Q: What is the target, and where does the binder sit?

A: It is a glutaredoxin-like protein from Triparma, possibly just one domain of it. The binder, a nanobody, covers a helical stretch and a neighbouring loop. All structures and outcomes here are computed, not measured.

Q: The target sequence is: MHWEEGPLHIRMYTKGGCTLCDVVKAGFSSLRDEGGEGFTFESVDITDVGNENIYEKYKYDIPVVTANDSYWFKHRFPKDVDWEGEIRQKVKDGGGGEFESIGTEPDAGRMERKRECKECGD

The starting nanobody, numbered sequentially rather than by an antibody scheme, is: QVQLVESGGGLVQPGGSLRLSCAASGFTFSEYYMNWYRQVPGQGLEWVTSIDEDGTTFYADSVKGRFTVSRDNPKSTVSLQMNSLKPEDTGVYYCMAFYIDHPHDPHWGQGTQVTVSS

Here is the predicted structure of the unmutated complex.
Amino acid sequence: MHWEEGPLHIRMYTKGGCTLCDVVKAGFSSLRDEGGEGFTFESVDITDVGNENIYEKYKYDIPVVTANDSYWFKHRFPKDVDWEGEIRQKVKDGGGGEFESIGTEPDAGRMERKRECKECGD
Amino acid sequence: QVQLVESGGGLVQPGGSLRLSCAASGFTFSEYYMNWYRQVPGQGLEWVTSIDEDGTTFYADSVKGRFTVSRDNPKSTVSLQMNSLKPEDTGVYYCMAFYIDHPHDPHWGQGTQVTVSS
Repeated sequence: MHWEEGPLHIRMYTKGGCTLCDVVKAGFSSLRDEGGEGFTFESVDITDVGNENIYEKYKYDIPVVTANDSYWFKHRFPKDVDWEGEIRQKVKDGGGGEFESIGTEPDAGRMERKRECKECGD
Repeated sequence: QVQLVESGGGLVQPGGSLRLSCAASGFTFSEYYMNWYRQVPGQGLEWVTSIDEDGTTFYADSVKGRFTVSRDNPKSTVSLQMNSLKPEDTGVYYCMAFYIDHPHDPHWGQGTQVTVSS
């Protein structure tokens, strides 16, 4: 049975051989199965052809999870946040908008630029 | 020396139960993310379940509701209670551990055979 998809779209950036990615994927899959939640879920392999910009940005920090194209969290489900409840509430509210981000969106290119700047690395 | 040693595998009938254990040594167990994987005949390595350093658990859809993972930090063990076993659960079960900041450097056990057959 295909679930009715709400406007909330969850995307996880991943690659092969990523245990934390398996864990995060299972969490979203389980939430959709248990409650019939009205959100969509997509896995994007950062090593696929055409994803070179995404790869360079996220390569050290997968899984990276976005909601409606806005960064939400990385690595692991947030421990001090009822992330399942946040999804349910956002679906009830029509699925739009973003979640409050956990940590900082990774950007490996920005980290490289910081290392190159002699006067910025403080 | 890092070691992970699985035990508790065996032959069981469909619908039966087994309890696997993984004894860990050579690292600070309470700081490690603990995992179970299985090698199913004719298929690749499959993630089964994880338990993080704080005891939060995650399960693959194929085992949810039937398997329960737990950890005992004072004894440096992780356990897998497997109930309502099916023939498709047959395989070699591996314990795996990684430090939470270095998930790309896992430690693997040798595996224990689980066979579910009439």

Which target residues form the site?

A: The helical part offers T19, L20, D22, V23, A26, G27, S29, S30 and D33, and the loop offers H75, R76, F77 and K79. Mutations always refer to the binder, and each trial is compared with the working design, the best so far.

Q: The first trial is D52L, in CDR2. D52 forms salt bridges with the target's R76 and K79. What happens?

A: The variant ranks far lower, with no reliable docking. This design probably depends on those charge pairs, which leucine cannot form.

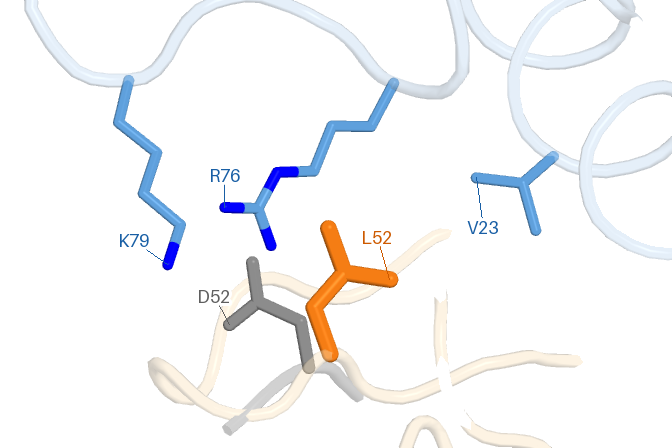
D52L near target V23, R76 and K79, with the old side chain gray, the new one orange and target residues blue. These views use one predicted model apiece and draw its polar contacts as dashes; the discussion ignores those that don't recur across predictions.

Q: What about Y33W, in CDR1, where tyrosine rests against target L20 and V23?

A: The rank is about the same. Tryptophan keeps those contacts and reaches R76, but binder F58 leaves target F77 and binder D61 loses its hydrogen bond to target S29. Gains and losses may cancel, and the mutation is not kept.

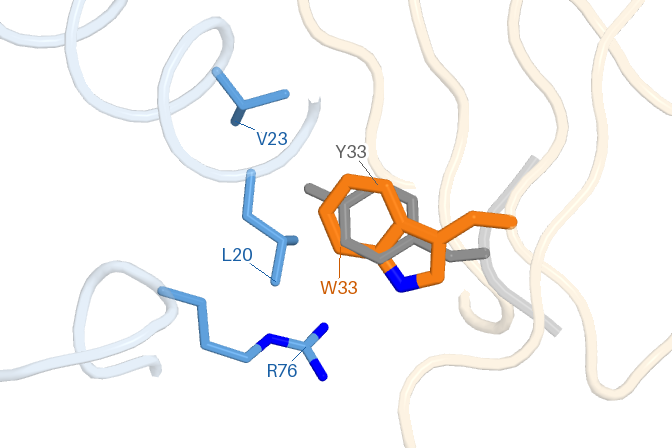
Y33W with target L20, V23 and R76.

Q: And T56N, at a CDR2 position with no steady target contact?

A: Predicted binding is essentially unchanged. Asparagine finds no partner either. Target K79 switches from binder D52 to E53, and F58 loses target F77. The starting design stays.

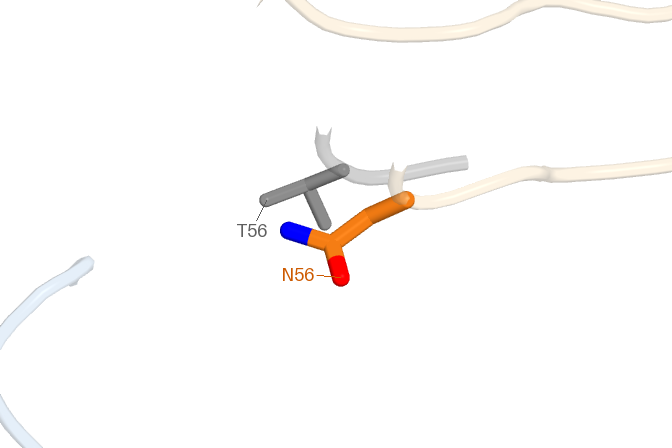
T56N, with no target residue close enough to draw.

Q: Next is Y33W+I100F. Y33 lies against target L20 and V23, while I100, in CDR3, only grazes R76.

A: This pair is predicted to bind more tightly and becomes the working design. W33 retains L20 and V23, and F100 packs against L20, H75 and R76, although binder F58 and M96 lose target F77 and T19, respectively. Since Y33W alone is neutral, the phenyl ring bridging helix and loop probably supplies the gain, perhaps with help from W33.

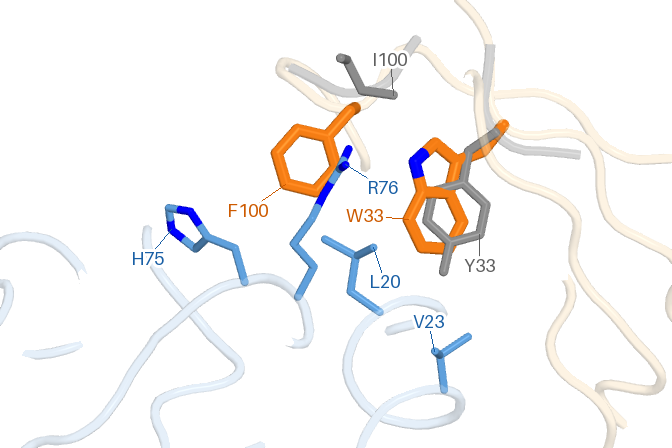
Y33W+I100F with target L20, V23, H75 and R76.

Q: How does D52K+F100Y fare? D52 now pairs with target K79, and F100 contacts L20, H75 and R76.

A: It ranks far lower, and the complex is no longer predicted with confidence. Lysine would bring positive charge close to R76 and K79, but this trial cannot separate the two mutations.

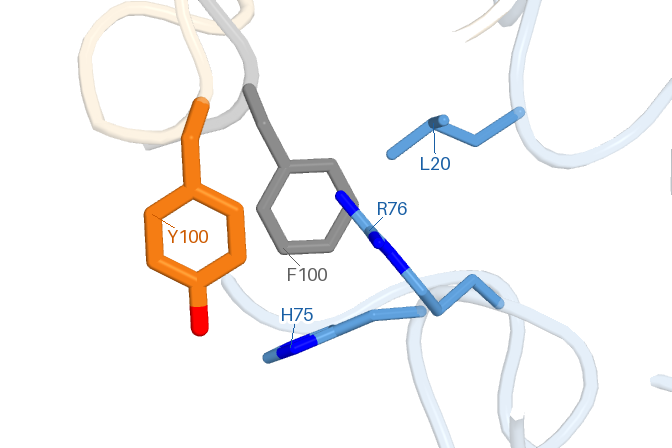
F100Y near target L20, H75 and R76, with the variant laid onto the earlier design's pose.

Q: Then what does F100Y do alone to that ring among target L20, H75 and R76?

A: It is predicted to impair binding. A backbone hydrogen bond to R76 replaces the packing, and binder E53 loses its salt bridge to R76. The added hydroxyl may fit poorly here. The drop is smaller than the pair's, suggesting that D52K does harm too.

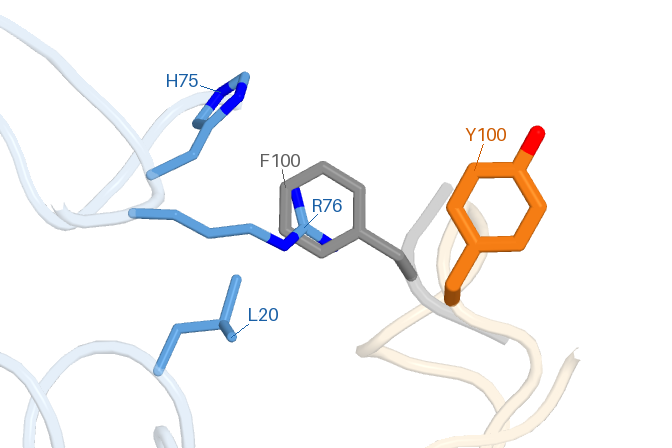
F100Y with target L20, H75 and R76.

Q: What of T56N in the current working design, where T56 brushes target K79?

A: The rank hardly moves, so threonine stays. N56 has no lasting contact, and K79 again trades D52 for E53, apparently an even exchange.

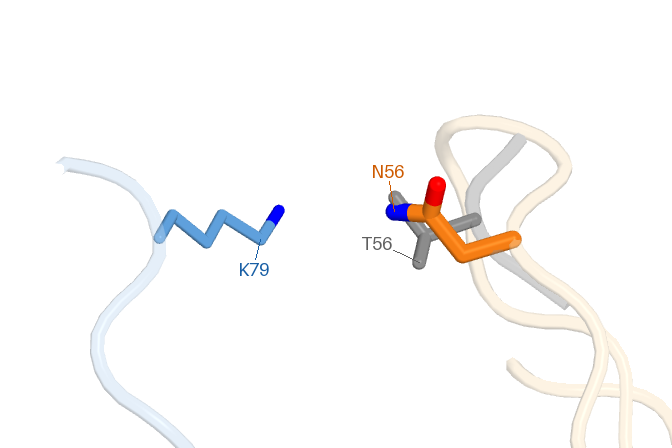
T56N with target K79.

Q: S50, in CDR2, lightly touches target T19 and V23. What does S50D do?

A: It gives a much poorer predicted binder, with no dependable pose. Aspartate would likely bury a charge against uncharged residues, in a space that may only fit something small.

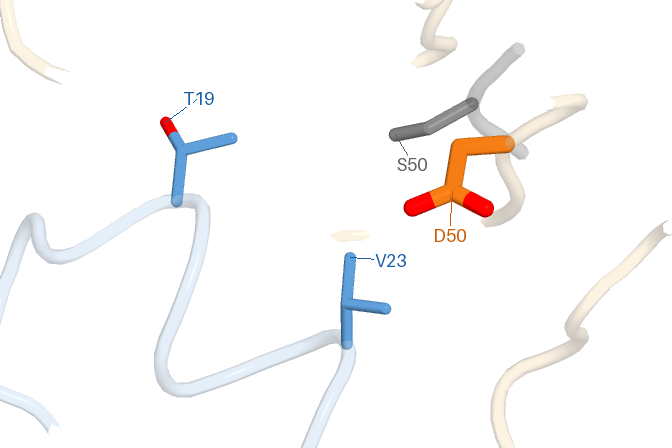
S50D with target T19 and V23.

Q: And N35M, in CDR1, where asparagine just reaches target T19?

A: This ranks far lower and yields no convincing complex. The longer methionine may crowd the helix or disturb the nanobody's own packing.

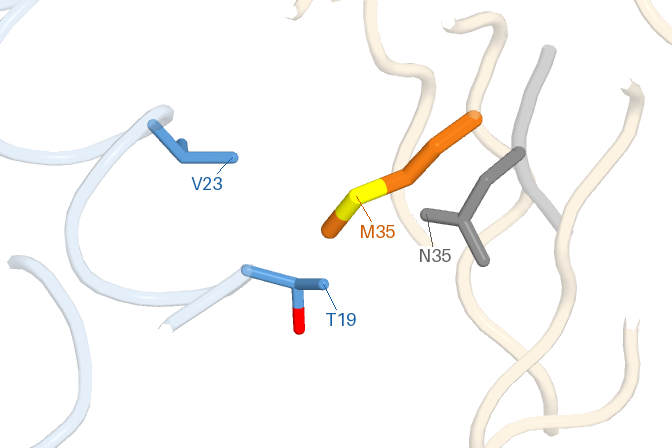
N35M with target T19 and V23.

Q: T56S removes a methyl group from the residue brushing target K79. What follows?

A: It is predicted to improve binding and joins the working design. Serine touches K79 just as lightly, so the contacts do not explain the gain.

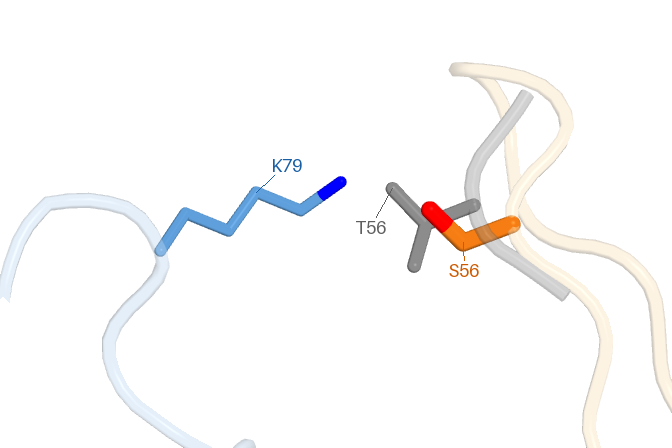
T56S with target K79.

Q: E53, in CDR2, forms a salt bridge with target R76. How does E53D compare?

A: It is predicted to bind much more weakly. D53 has no steady target contact. The charge is the same, but a side chain one carbon shorter apparently cannot reach the arginine.

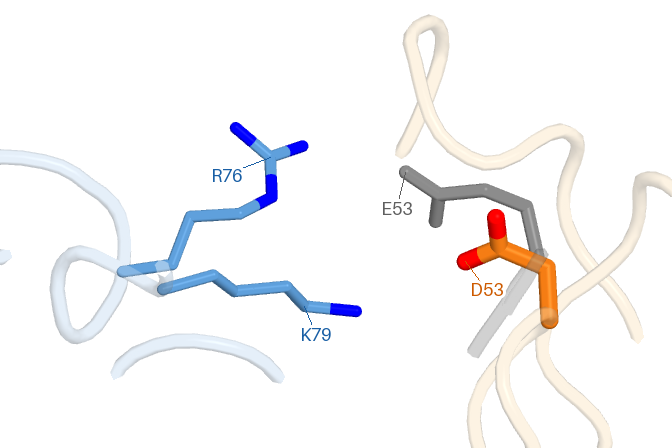
E53D with target R76 and K79.

Q: What about W33V, given that W33 now lies across target L20, V23 and R76?

A: The rank falls steeply, and no trustworthy pose emerges. Valine is hydrophobic but probably too small to cover the surface that tyrosine or tryptophan spans.

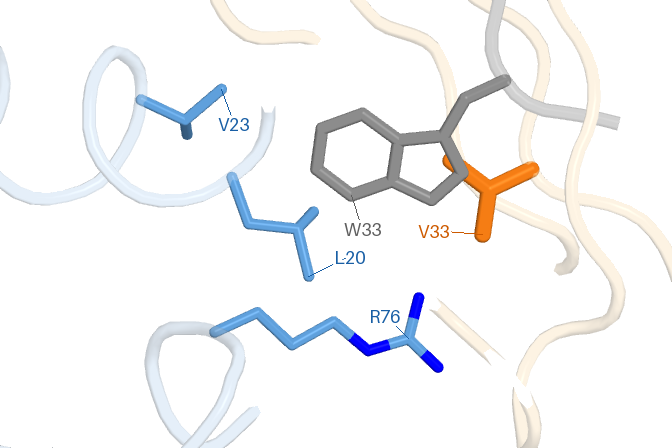
W33V with target L20, V23 and R76.

Q: F98, in CDR3, sits against target T19 and L20. What happens with F98H?

A: The variant is a far poorer predicted binder, with uncertain placement on the target. Histidine's smaller, polar ring is likely a bad match for the leucine.

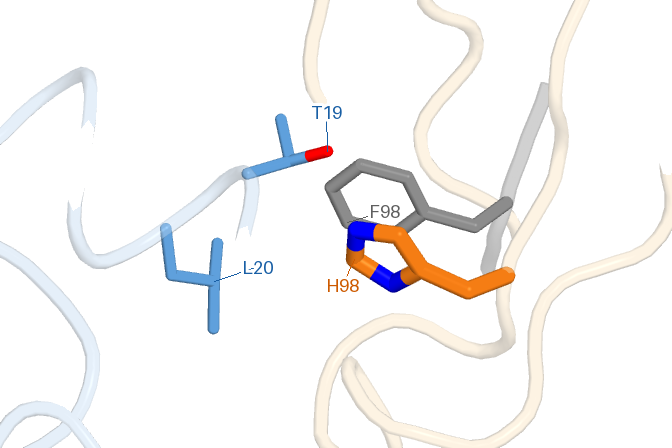
F98H with target T19 and L20.

Q: Back at S50, with its faint contact to target T19 and V23, how does S50Q do?

A: It ranks far lower, without a credible docking. Neutral glutamine fares as badly as aspartate, which points to limited room more than to charge alone.

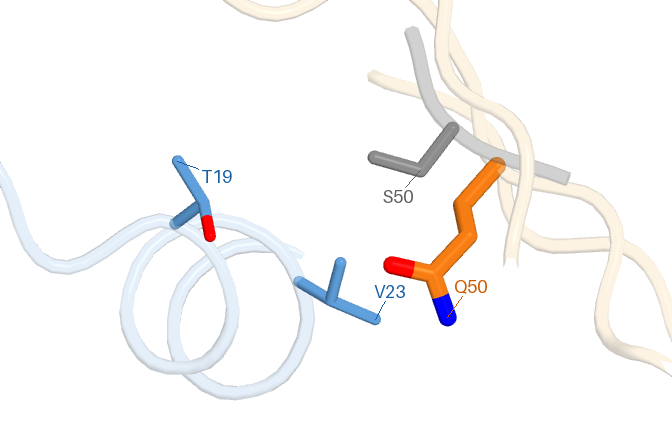
S50Q with target T19 and V23.

Q: Next is W33F+F58V. W33 covers target L20, V23 and R76, and F58, in CDR2, meets V23.

A: Together they are predicted to impair binding severely. F33 keeps L20 and R76 but loses V23, which V58 still touches. Binder M96 regains target T19, while D61 loses target S29. Shrinking both side chains may leave V23 poorly covered, though neither can be blamed individually.

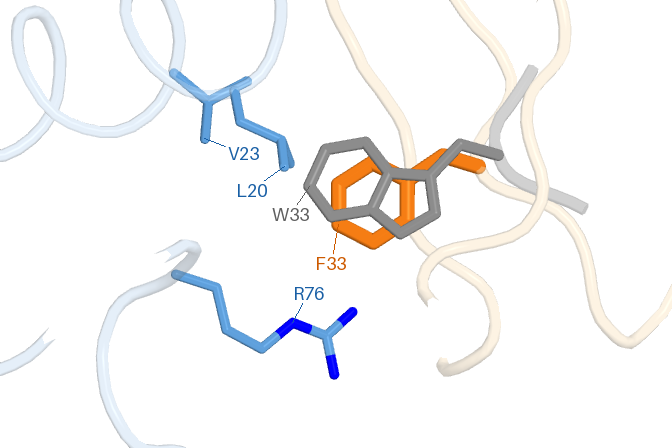
W33F with target L20, V23 and R76.

Q: What does E53M do in place of the glutamate paired with target R76?

A: It ranks much lower. M53 makes no stable contact. Binder F100 slips off target L20 and H75 and gains a backbone hydrogen bond to R76, and D61 loses S29. Alongside E53D, this suggests the position needs both length and negative charge.

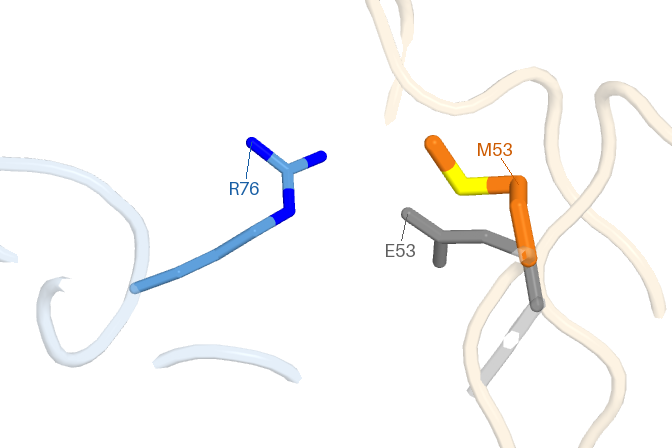
E53M with target R76.

Q: And F100P, replacing the ring that contacts target L20, H75 and R76?

A: Predicted binding is far weaker. Proline only skims R76. It lacks the ring's reach and may also bend CDR3.

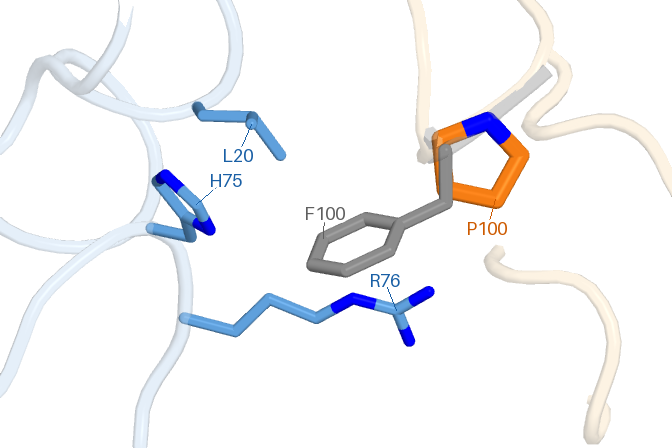
F100P with target L20, H75 and R76.

Q: How about F100W, a larger ring for those same three target residues?

A: It also ranks far lower, keeping only a faint touch on R76. With smaller and larger replacements both losing the packing, this spot seems to fit phenylalanine closely.

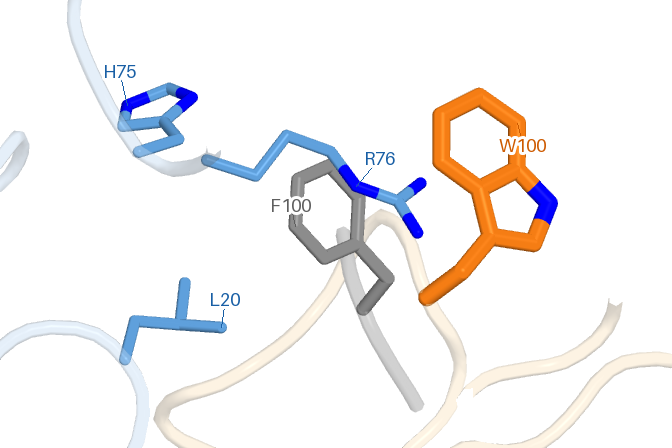
F100W with target L20, H75 and R76.

Q: What does D52L do in the present working design, where D52's salt bridge is to target K79 alone?

A: Here it ranks higher and is kept. L52 lightly touches target V23 and R76. Binder E53 picks up K79 as D54 lets it go, and F58 gains target G27 and F77. The same mutation ranks far lower in the starting design. Plausibly, with W33, S56 and F100 in place, the interface can spare the aspartate and settle into closer packing.

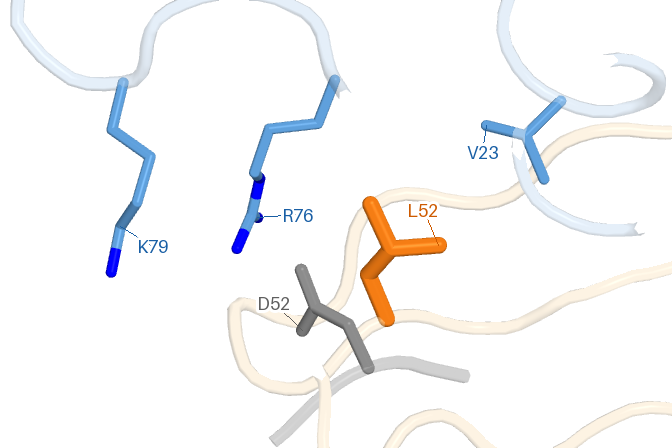
D52L with target V23, R76 and K79.

Q: Which design is best overall?

A: The one carrying Y33W+D52L+T56S+I100F. It ranks far higher than the start, and its interface is predicted with confidence. Its sequence is: QVQLVESGGGLVQPGGSLRLSCAASGFTFSEYWMNWYRQVPGQGLEWVTSILEDGSTFYADSVKGRFTVSRDNPKSTVSLQMNSLKPEDTGVYYCMAFYFDHPHDPHWGQGTQVTVSS

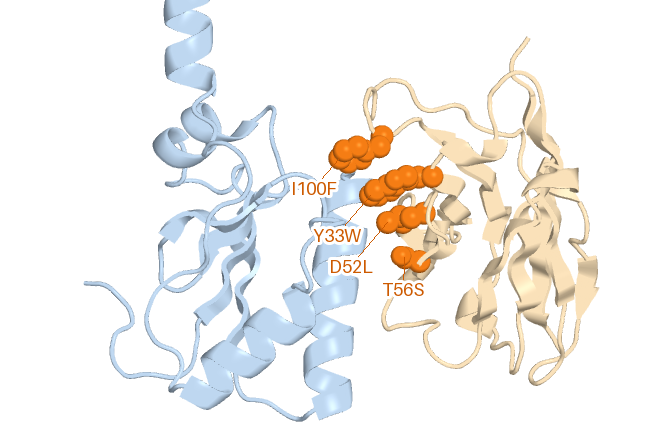
The final complex, with the target pale blue, the binder pale orange and side chains that differ from the start as orange spheres.

Q: So what does this target want from a binder?

A: The predictions favor aromatic cover over the target's helix, especially L20 and V23. Binder W33, F58 and F98 provide it, while F100 links L20 to the loop's H75 and R76. Position 33 appears to need a large ring, and phenylalanine is the best residue tried at 98 and 100.

The target's R76 and K79 favor a long acidic side chain, supplied by binder E53. Leucine at 52 helps only in the later design, and serine is preferred at 56 for unclear reasons.

The framework contributes as well, although no trial tests these positions. Binder W47 packs against target D22, V23 and A26. Y37 hydrogen-bonds to T19, D61 to S29 and K64 to S30, and K64 also pairs with D33. In CDR3, P103 adds packing on L20.

The predictions argue against larger residues at binder positions 35 and 50, shortening or neutralising E53, shrinking the aromatic cover and, probably, placing positive charge at 52.